Interviewer: What is the target, and where does the binder sit?

Designer: It is a bacterial DUF2283 domain-containing protein, or possibly one domain of it. The site consists mostly of strands, with acidic side chains lying among nonpolar and basic ones. All structures and binding changes here are computed predictions, not measurements.

Interviewer: The target sequence is: MTPTVKYRSEDNAAYIRLSQQKIVDSAEVAPDVVFDYDAEGRIVGIELLDARRQLSPELLVEAA

The starting minibinder, 82 residues long, is: NEEEEEGEEEEEKRRKIIRLFRATGLQLEGENPDEEDFLNAAKRFLKKLRRMGLIPDFKSEEEEERAAEKVVEMIKEYLASQ

Computed backbone of the complex, before any changes:
Amino acid sequence: MTPTVKYRSEDNAAYIRLSQQKIVDSAEVAPDVVFDYDAEGRIVGIELLDARRQLSPELLVEAA
Amino acid sequence: NEEEEEGEEEEEKRRKIIRLFRATGLQLEGENPDEEDFLNAAKRFLKKLRRMGLIPDFKSEEEEERAAEKVVEMIKEYLASQ
């Protein structure tokens, strides 16, 4: 699949989806950055808390 | 000052819980989740909170299941408000 970015300004949260596999586990790998993993330990997606601090305004406009 | 620090720490935990919840809901947006998908997402959310020390361990599997059912309801409400 082509990676996608979802962003909701009201929530200041973003989600980057990298695969369609089911998520079986998650871990906060850095402050406000959570990796979601499939059963084989591969990254399915990235949850970004406080997205306005971490992503460019240009990306946030495109992902809204 | 210690009271102020404890209040700030608790508020920071609450903000992190809310942000994690919103990210979980956003993950599901547009995916047409079925009931199993909602339940699994809710359980992962609660697992993240436990691992991060934001909530205590559940006393039983029954308590965890009840909490997960409440989170499913909350996720559905969040998605409906989008």

The first step makes R19→L and R22→M in the binder's first helix. What happens?

Designer: The predicted effect is strongly negative. Binder R19 originally rests against target L49 and D50, while R22 forms a salt bridge with target D11. The variant has no reliable placement. Losing that charge pairing may contribute, but the substitutions cannot be judged separately.

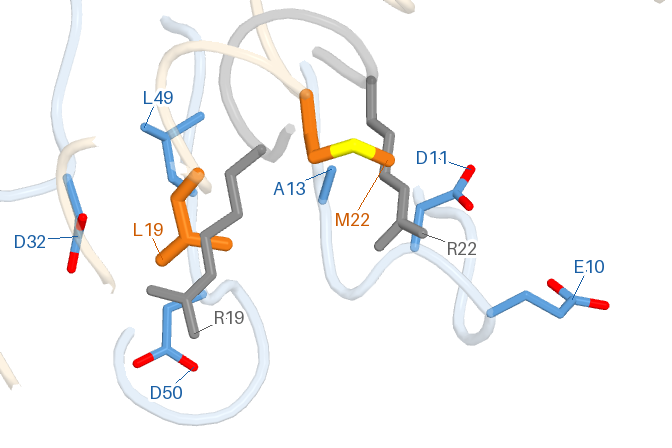
R19→L and R22→M on the earlier pose near target D11, L49 and D50, with old side chains gray, new ones orange and target residues blue. The close-ups each come from a single predicted structure, whose polar contacts are dashed; the discussion ignores those that don't recur across predictions.

Interviewer: What about A23→V, in the same helix?

Designer: Its predicted effect is positive, making this the best design so far. Alanine touches target E47, and valine reaches target Y15 as well, probably filling the space better. Binder Q27 also gains hydrogen bonds to target D36 and E47, although some packing is lost elsewhere.

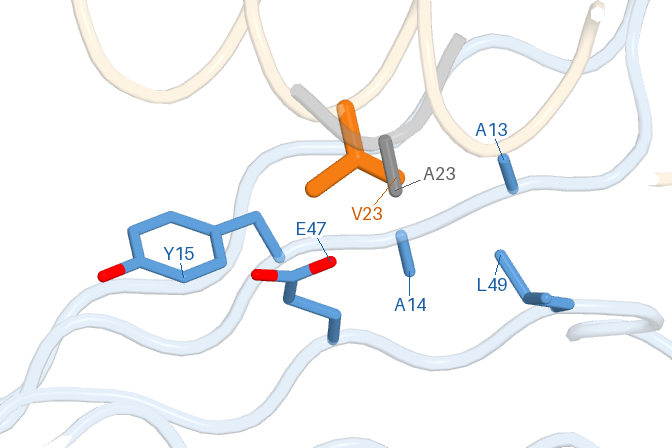
A23→V beside target Y15 and E47.

Interviewer: With V23 carried forward, how do R22→N and Q82→Y fare?

Designer: They have a large negative predicted effect. Binder R22 pairs with target D11, and the terminal Q82 hydrogen-bonds to target R8. Short, neutral asparagine cannot keep the salt bridge, but without a dependable model of the complex, the cause stays uncertain.

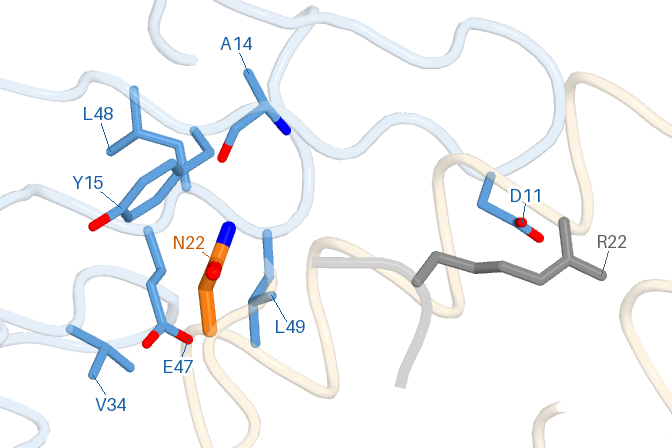
R22→N on the earlier pose, with target D11, A14 and Y15.

Interviewer: And R19→Y with L26→T, both in the first helix?

Designer: The predicted effect is negative. Tyrosine preserves arginine's hydrogen bond to the target D11 backbone. Threonine hydrogen-bonds to target R8, but gives up leucine's contact with target A14 and its backbone hydrogen bond to target K6. Binder E29 and E31 lose bonds to that lysine too, so a looser hold there may be responsible.

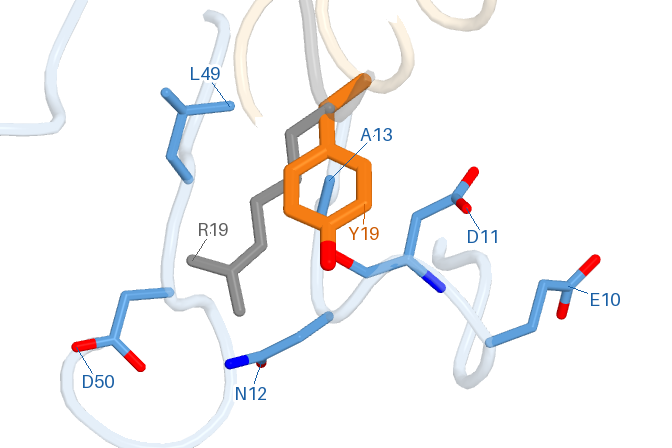
R19→Y among target D11, N12, A13 and L49.

Interviewer: What follows from V23→A together with Q27→E?

Designer: A strongly negative predicted effect, with no trustworthy pose. Alanine merely restores the starting residue, which does support an interface, so suspicion falls on glutamate. Binder Q27 hydrogen-bonds to target D36 and E47, and an acid in its place would probably repel them.

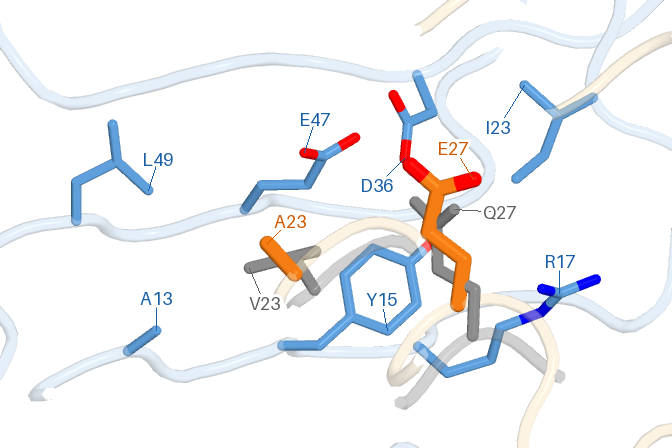
Q27→E and V23→A near target Y15, D36 and E47.

Interviewer: Suppose Q27→L comes with E31→Q, in the following loop?

Designer: Here the predicted effect is negative. Leucine lies against target Y15 and I23, and its backbone bonds to target R17, but the hydrogen bonds to target D36 and E47 disappear. Binder position 31 trades a salt bridge with target K6 for contact with R17. The new contacts apparently fail to repay those losses.

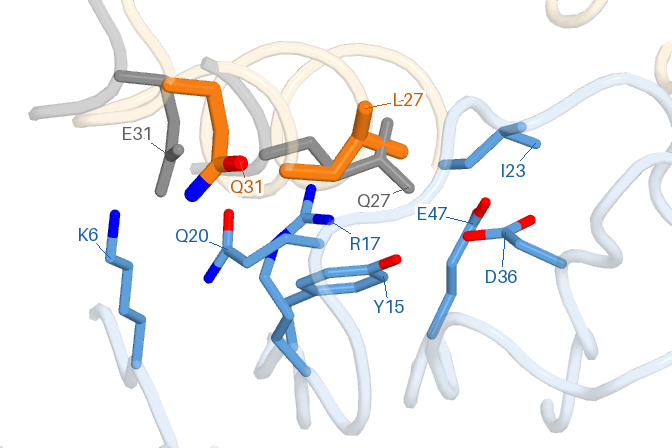
Q27→L and E31→Q with target K6, Y15, R17 and I23.

Interviewer: What does V23→D do alone?

Designer: Its predicted effect is strongly negative, and the binder can no longer be placed with confidence. Valine sits against target Y15 and E47. Aspartate would bring a charge into that packed spot, beside another acid, which is probably costly.

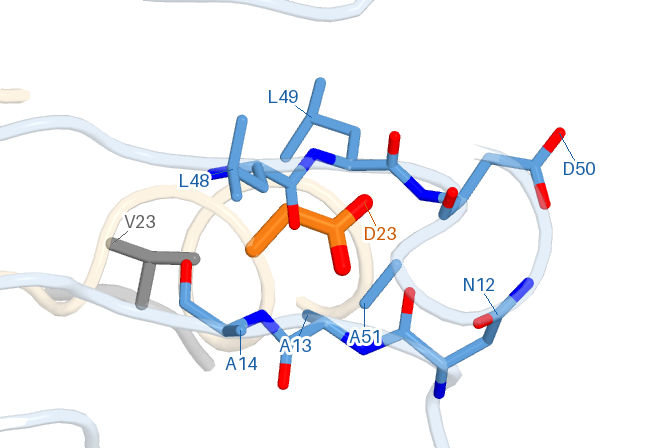
V23→D on the earlier pose, near target A13, A14 and L49.

Interviewer: How about L20→M in the first helix and R44→D in the second?

Designer: The pair has a large negative predicted effect and yields no convincing complex. Binder L20 normally touches target L49, while R44 lies against target I23 and bonds to its backbone. Aspartate lacks arginine's reach and hydrogen-bond donors, though this step alone cannot assign blame.

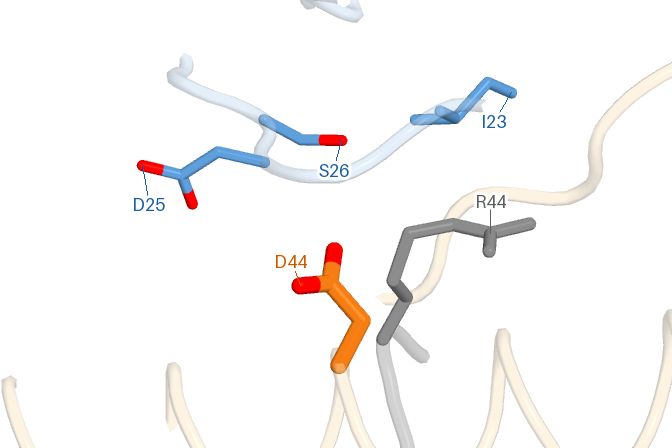
R44→D on the earlier pose, beside target I23, D25 and S26.

Interviewer: And V23→Y with Q27→I?

Designer: Strongly negative in predicted effect, again without a reliable pose. Tyrosine may be too bulky where valine meets target Y15 and E47, and isoleucine cannot reproduce glutamine's hydrogen bonds to target D36 and E47. Either could matter.

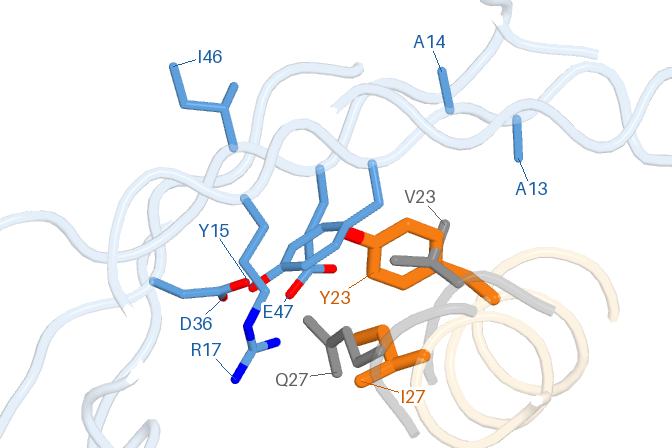
V23→Y and Q27→I near target Y15, D36 and E47.

Interviewer: This step combines E29→M in the loop with Y78→Q in the third helix. What is the result?

Designer: The predicted effect is strongly negative. Both original residues engage target R8, and the binder's E29 backbone also bonds to target K6. Afterwards the binder shifts: methionine only grazes target K22, and glutamine finds no lasting partner. Binder L26 loses its hold on K6 as well, and new packing by binder V23 and T24 does not appear to compensate.

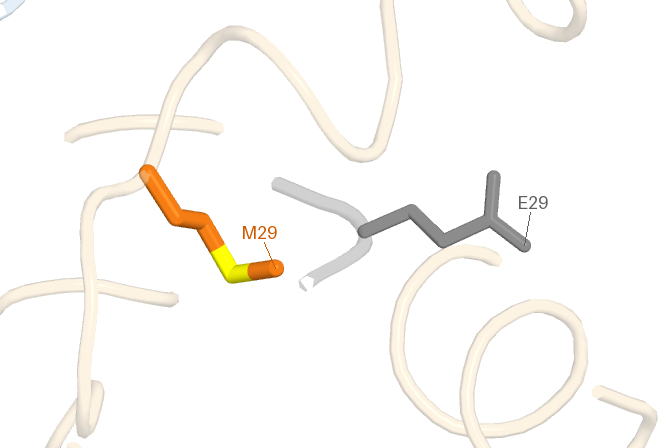
E29→M, with the old binder laid onto the new pose and no target residue close enough to draw.

Interviewer: What about R51→K and M52→N, in the second helix?

Designer: Their predicted effect is negative. Binder R51 forms a salt bridge with target D25 and bonds to the target S26 backbone, while M52 leans on target E28. Both replacements only brush those partners, suggesting that this edge of the interface loosens.

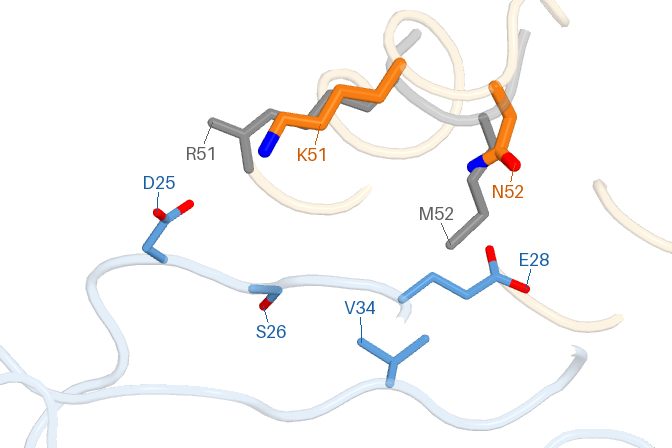
R51→K and M52→N beside target D25, S26 and E28.

Interviewer: What happens with L20→M by itself?

Designer: The predicted effect is negative. Methionine still meets target L49, so the local contacts offer little explanation, although binder Y78 loses a hydrogen bond to target R8. Leucine's shape may simply fit better. The loss is smaller than with R44→D included, implying that the aspartate adds its own cost.

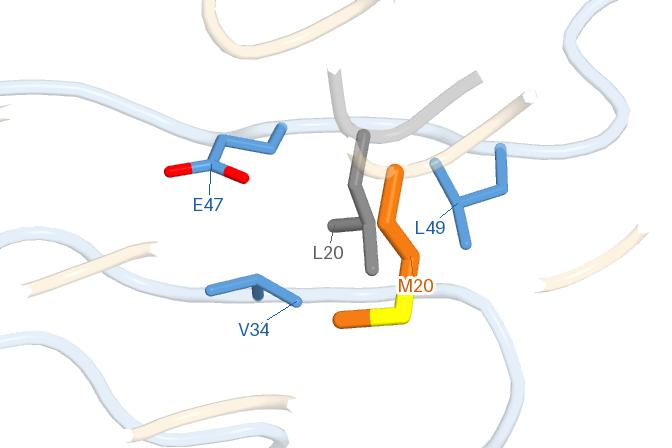
L20→M near target V34, E47 and L49.

Interviewer: And L26→Q with M52→A?

Designer: That brings a large negative predicted effect and leaves the pose unresolved. Binder L26 nestles among target K6, R8, A14 and Y15, and M52 touches target E28. Making one polar and shortening the other plausibly weakens packing on both helices at once.

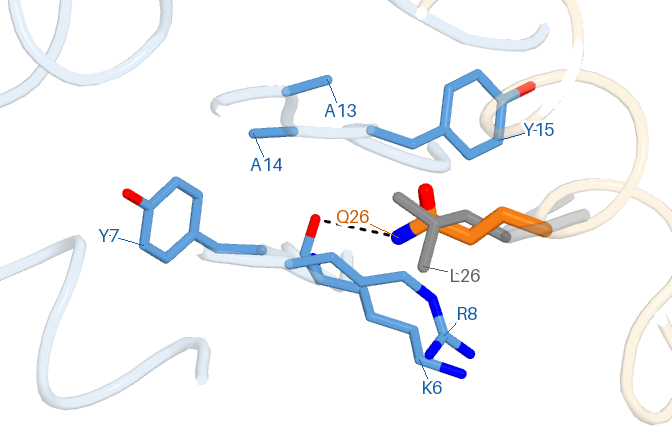
L26→Q among target K6, R8, A14 and Y15.

Interviewer: How do G25→V and Q27→R fare in the first helix?

Designer: The predicted effect is strongly positive, and this becomes the best design so far. Arginine gives up glutamine's bonds to target D36 and E47, but lies along target Y15 and I23 and bonds through its backbone to target K6. Binder K16 and R19 gain salt bridges to target D32, while binder K47 loses its bridge to target D25. Valine, like the glycine it replaces, has no steady target partner, but it might stiffen the helix. Neither substitution can take sole credit.

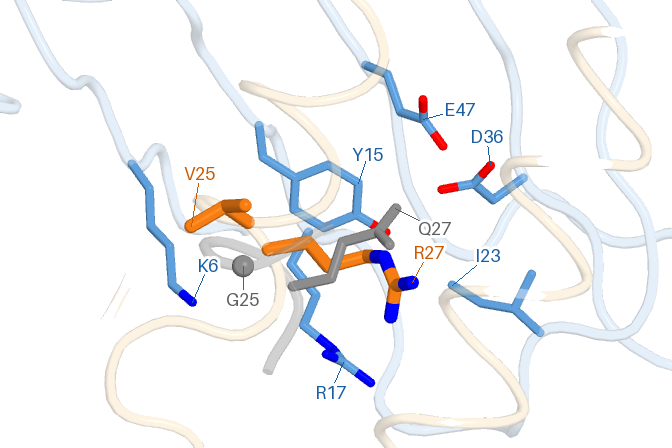
Q27→R and G25→V with target K6, Y15, I23, D36 and E47.

Interviewer: Keeping both, what does Y78→V do?

Designer: It has a negative predicted effect. In this design, binder Y78 touches and hydrogen-bonds to target D11. Valine makes no stable contact, presumably because it lacks the length and the hydroxyl. The salt bridges to target D32 also disappear.

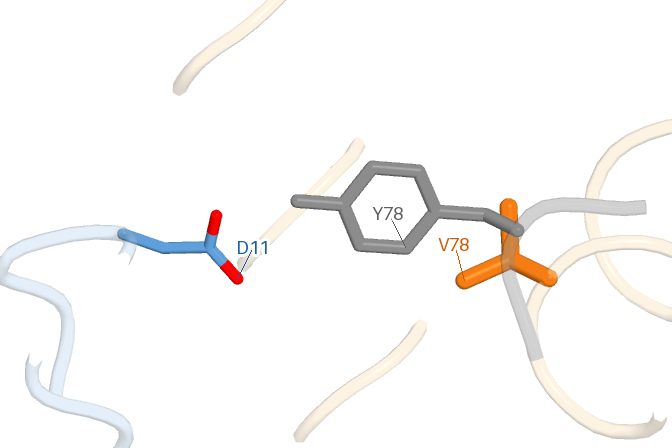
Y78→V beside target D11.

Interviewer: What about E29→S together with R51→K?

Designer: The predicted effect is positive, so both join the best design so far. Serine keeps the backbone hydrogen bond to target K6 but loses the salt bridge to target R8. Lysine, now with binder M52 intact beside it, preserves arginine's bonds to target D25 and S26. These contacts do not explain the gain.

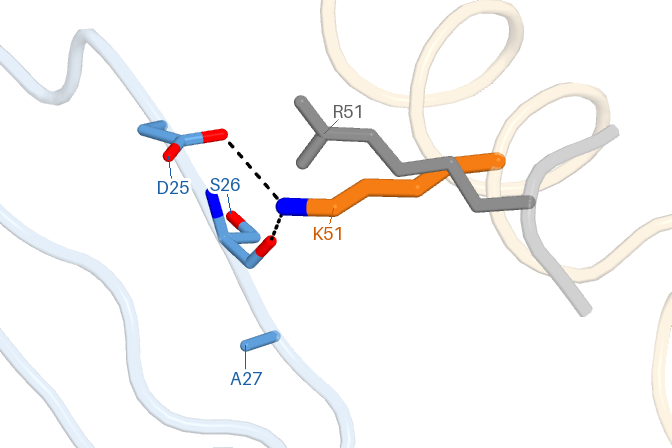
R51→K near target D25, S26 and A27.

Interviewer: From there, what comes of R22→L and S29→E?

Designer: A strongly negative predicted effect. Leucine still touches target D11 but cannot form arginine's salt bridge, and binder Y78 loses its packing there. Glutamate regains its bridge to target R8. Since E29 is tolerated in earlier designs, losing R22 is the likelier cause, though it is not isolated.

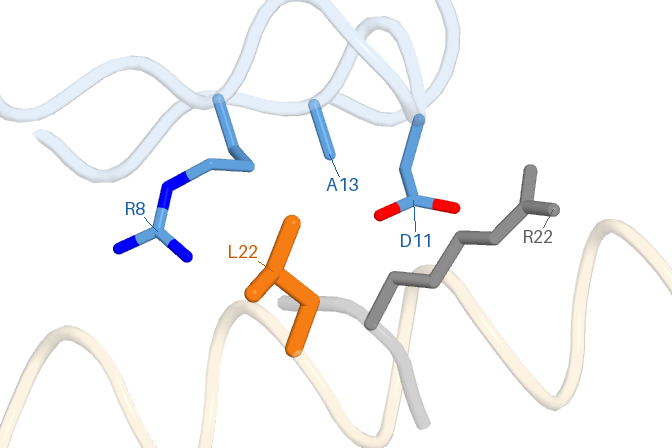
R22→L with target R8, D11 and A13.

Interviewer: And N40→E with R44→N, in the second helix?

Designer: Their predicted effect is positive, giving a new best design so far. Binder position 40 goes from no steady contact to skimming target K22 and I23. R44 had rested on target I23 and V24 and bonded to the V24 backbone; asparagine bonds to the I23 backbone instead. Binder K47 takes over the V24 bond and regains its salt bridge to target D25, perhaps because the shorter neighbour leaves it room.

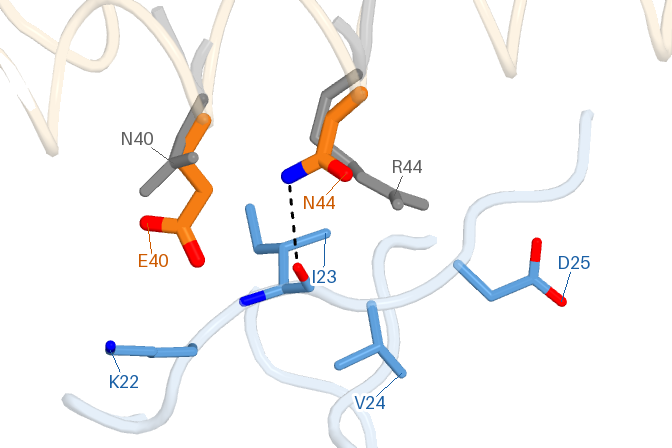
R44→N and N40→E beside target K22, I23, V24 and D25.

Interviewer: With those retained, how do L20→F and M52→I fare?

Designer: The predicted effect is strongly negative. Phenylalanine keeps leucine's contact with target L49 and adds target V34, while isoleucine keeps target E28 but loses V34. Binder V23 also comes away from target Y15. The larger ring may disturb nearby packing, although the contacts hardly account for so large a drop.

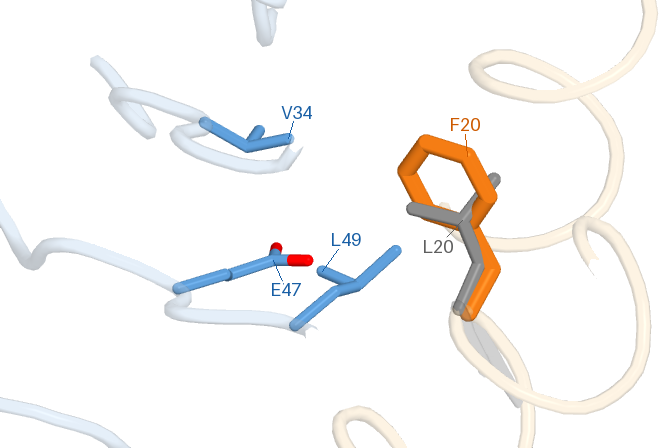
L20→F near target V34, E47 and L49.

Interviewer: Which design is best overall?

Designer: The one carrying A23→V, G25→V, Q27→R, E29→S, N40→E, R44→N and R51→K. Against the start, their combined predicted effect is strongly positive, and the interface is modelled with confidence.

Its sequence is: NEEEEEGEEEEEKRRKIIRLFRVTVLRLSGENPDEEDFLEAAKNFLKKLRKMGLIPDFKSEEEEERAAEKVVEMIKEYLASQ

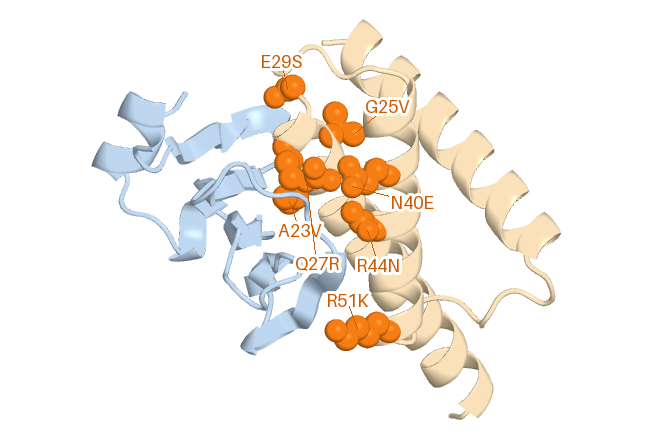
The whole final complex, with the target pale blue, the binder pale orange and side chains that differ from the start as orange spheres.

Interviewer: What does this target want from a binder?

Designer: The predictions favor a first helix with moderately sized nonpolar side chains: binder L20 against target L49, V23 against target Y15 and E47, and L26 against target K6, Y7, A13 and A14. Long, basic side chains flank them, with binder K16 pairing with target E28, R22 pairing with target D11, and R27 lying along target Y15 and I23. The backbones of binder positions 26, 27 and 29 hold target K6, and binder Y78 adds a hydrogen bond to target D11.

On the second helix, they favor a hydrogen-bond donor at binder position 44 for the target's backbone, positive charges at 47 and 51 for target D25 and at 48 for target E47, and methionine at 52 for target E28 and V34.

They disfavor acids at binder positions 23, 27 and 44, methionine at 20 and valine at 78. Every variant replacing binder R19, R22, L26 or M52 also fares worse, though those warnings come from paired substitutions and are less certain for any single residue.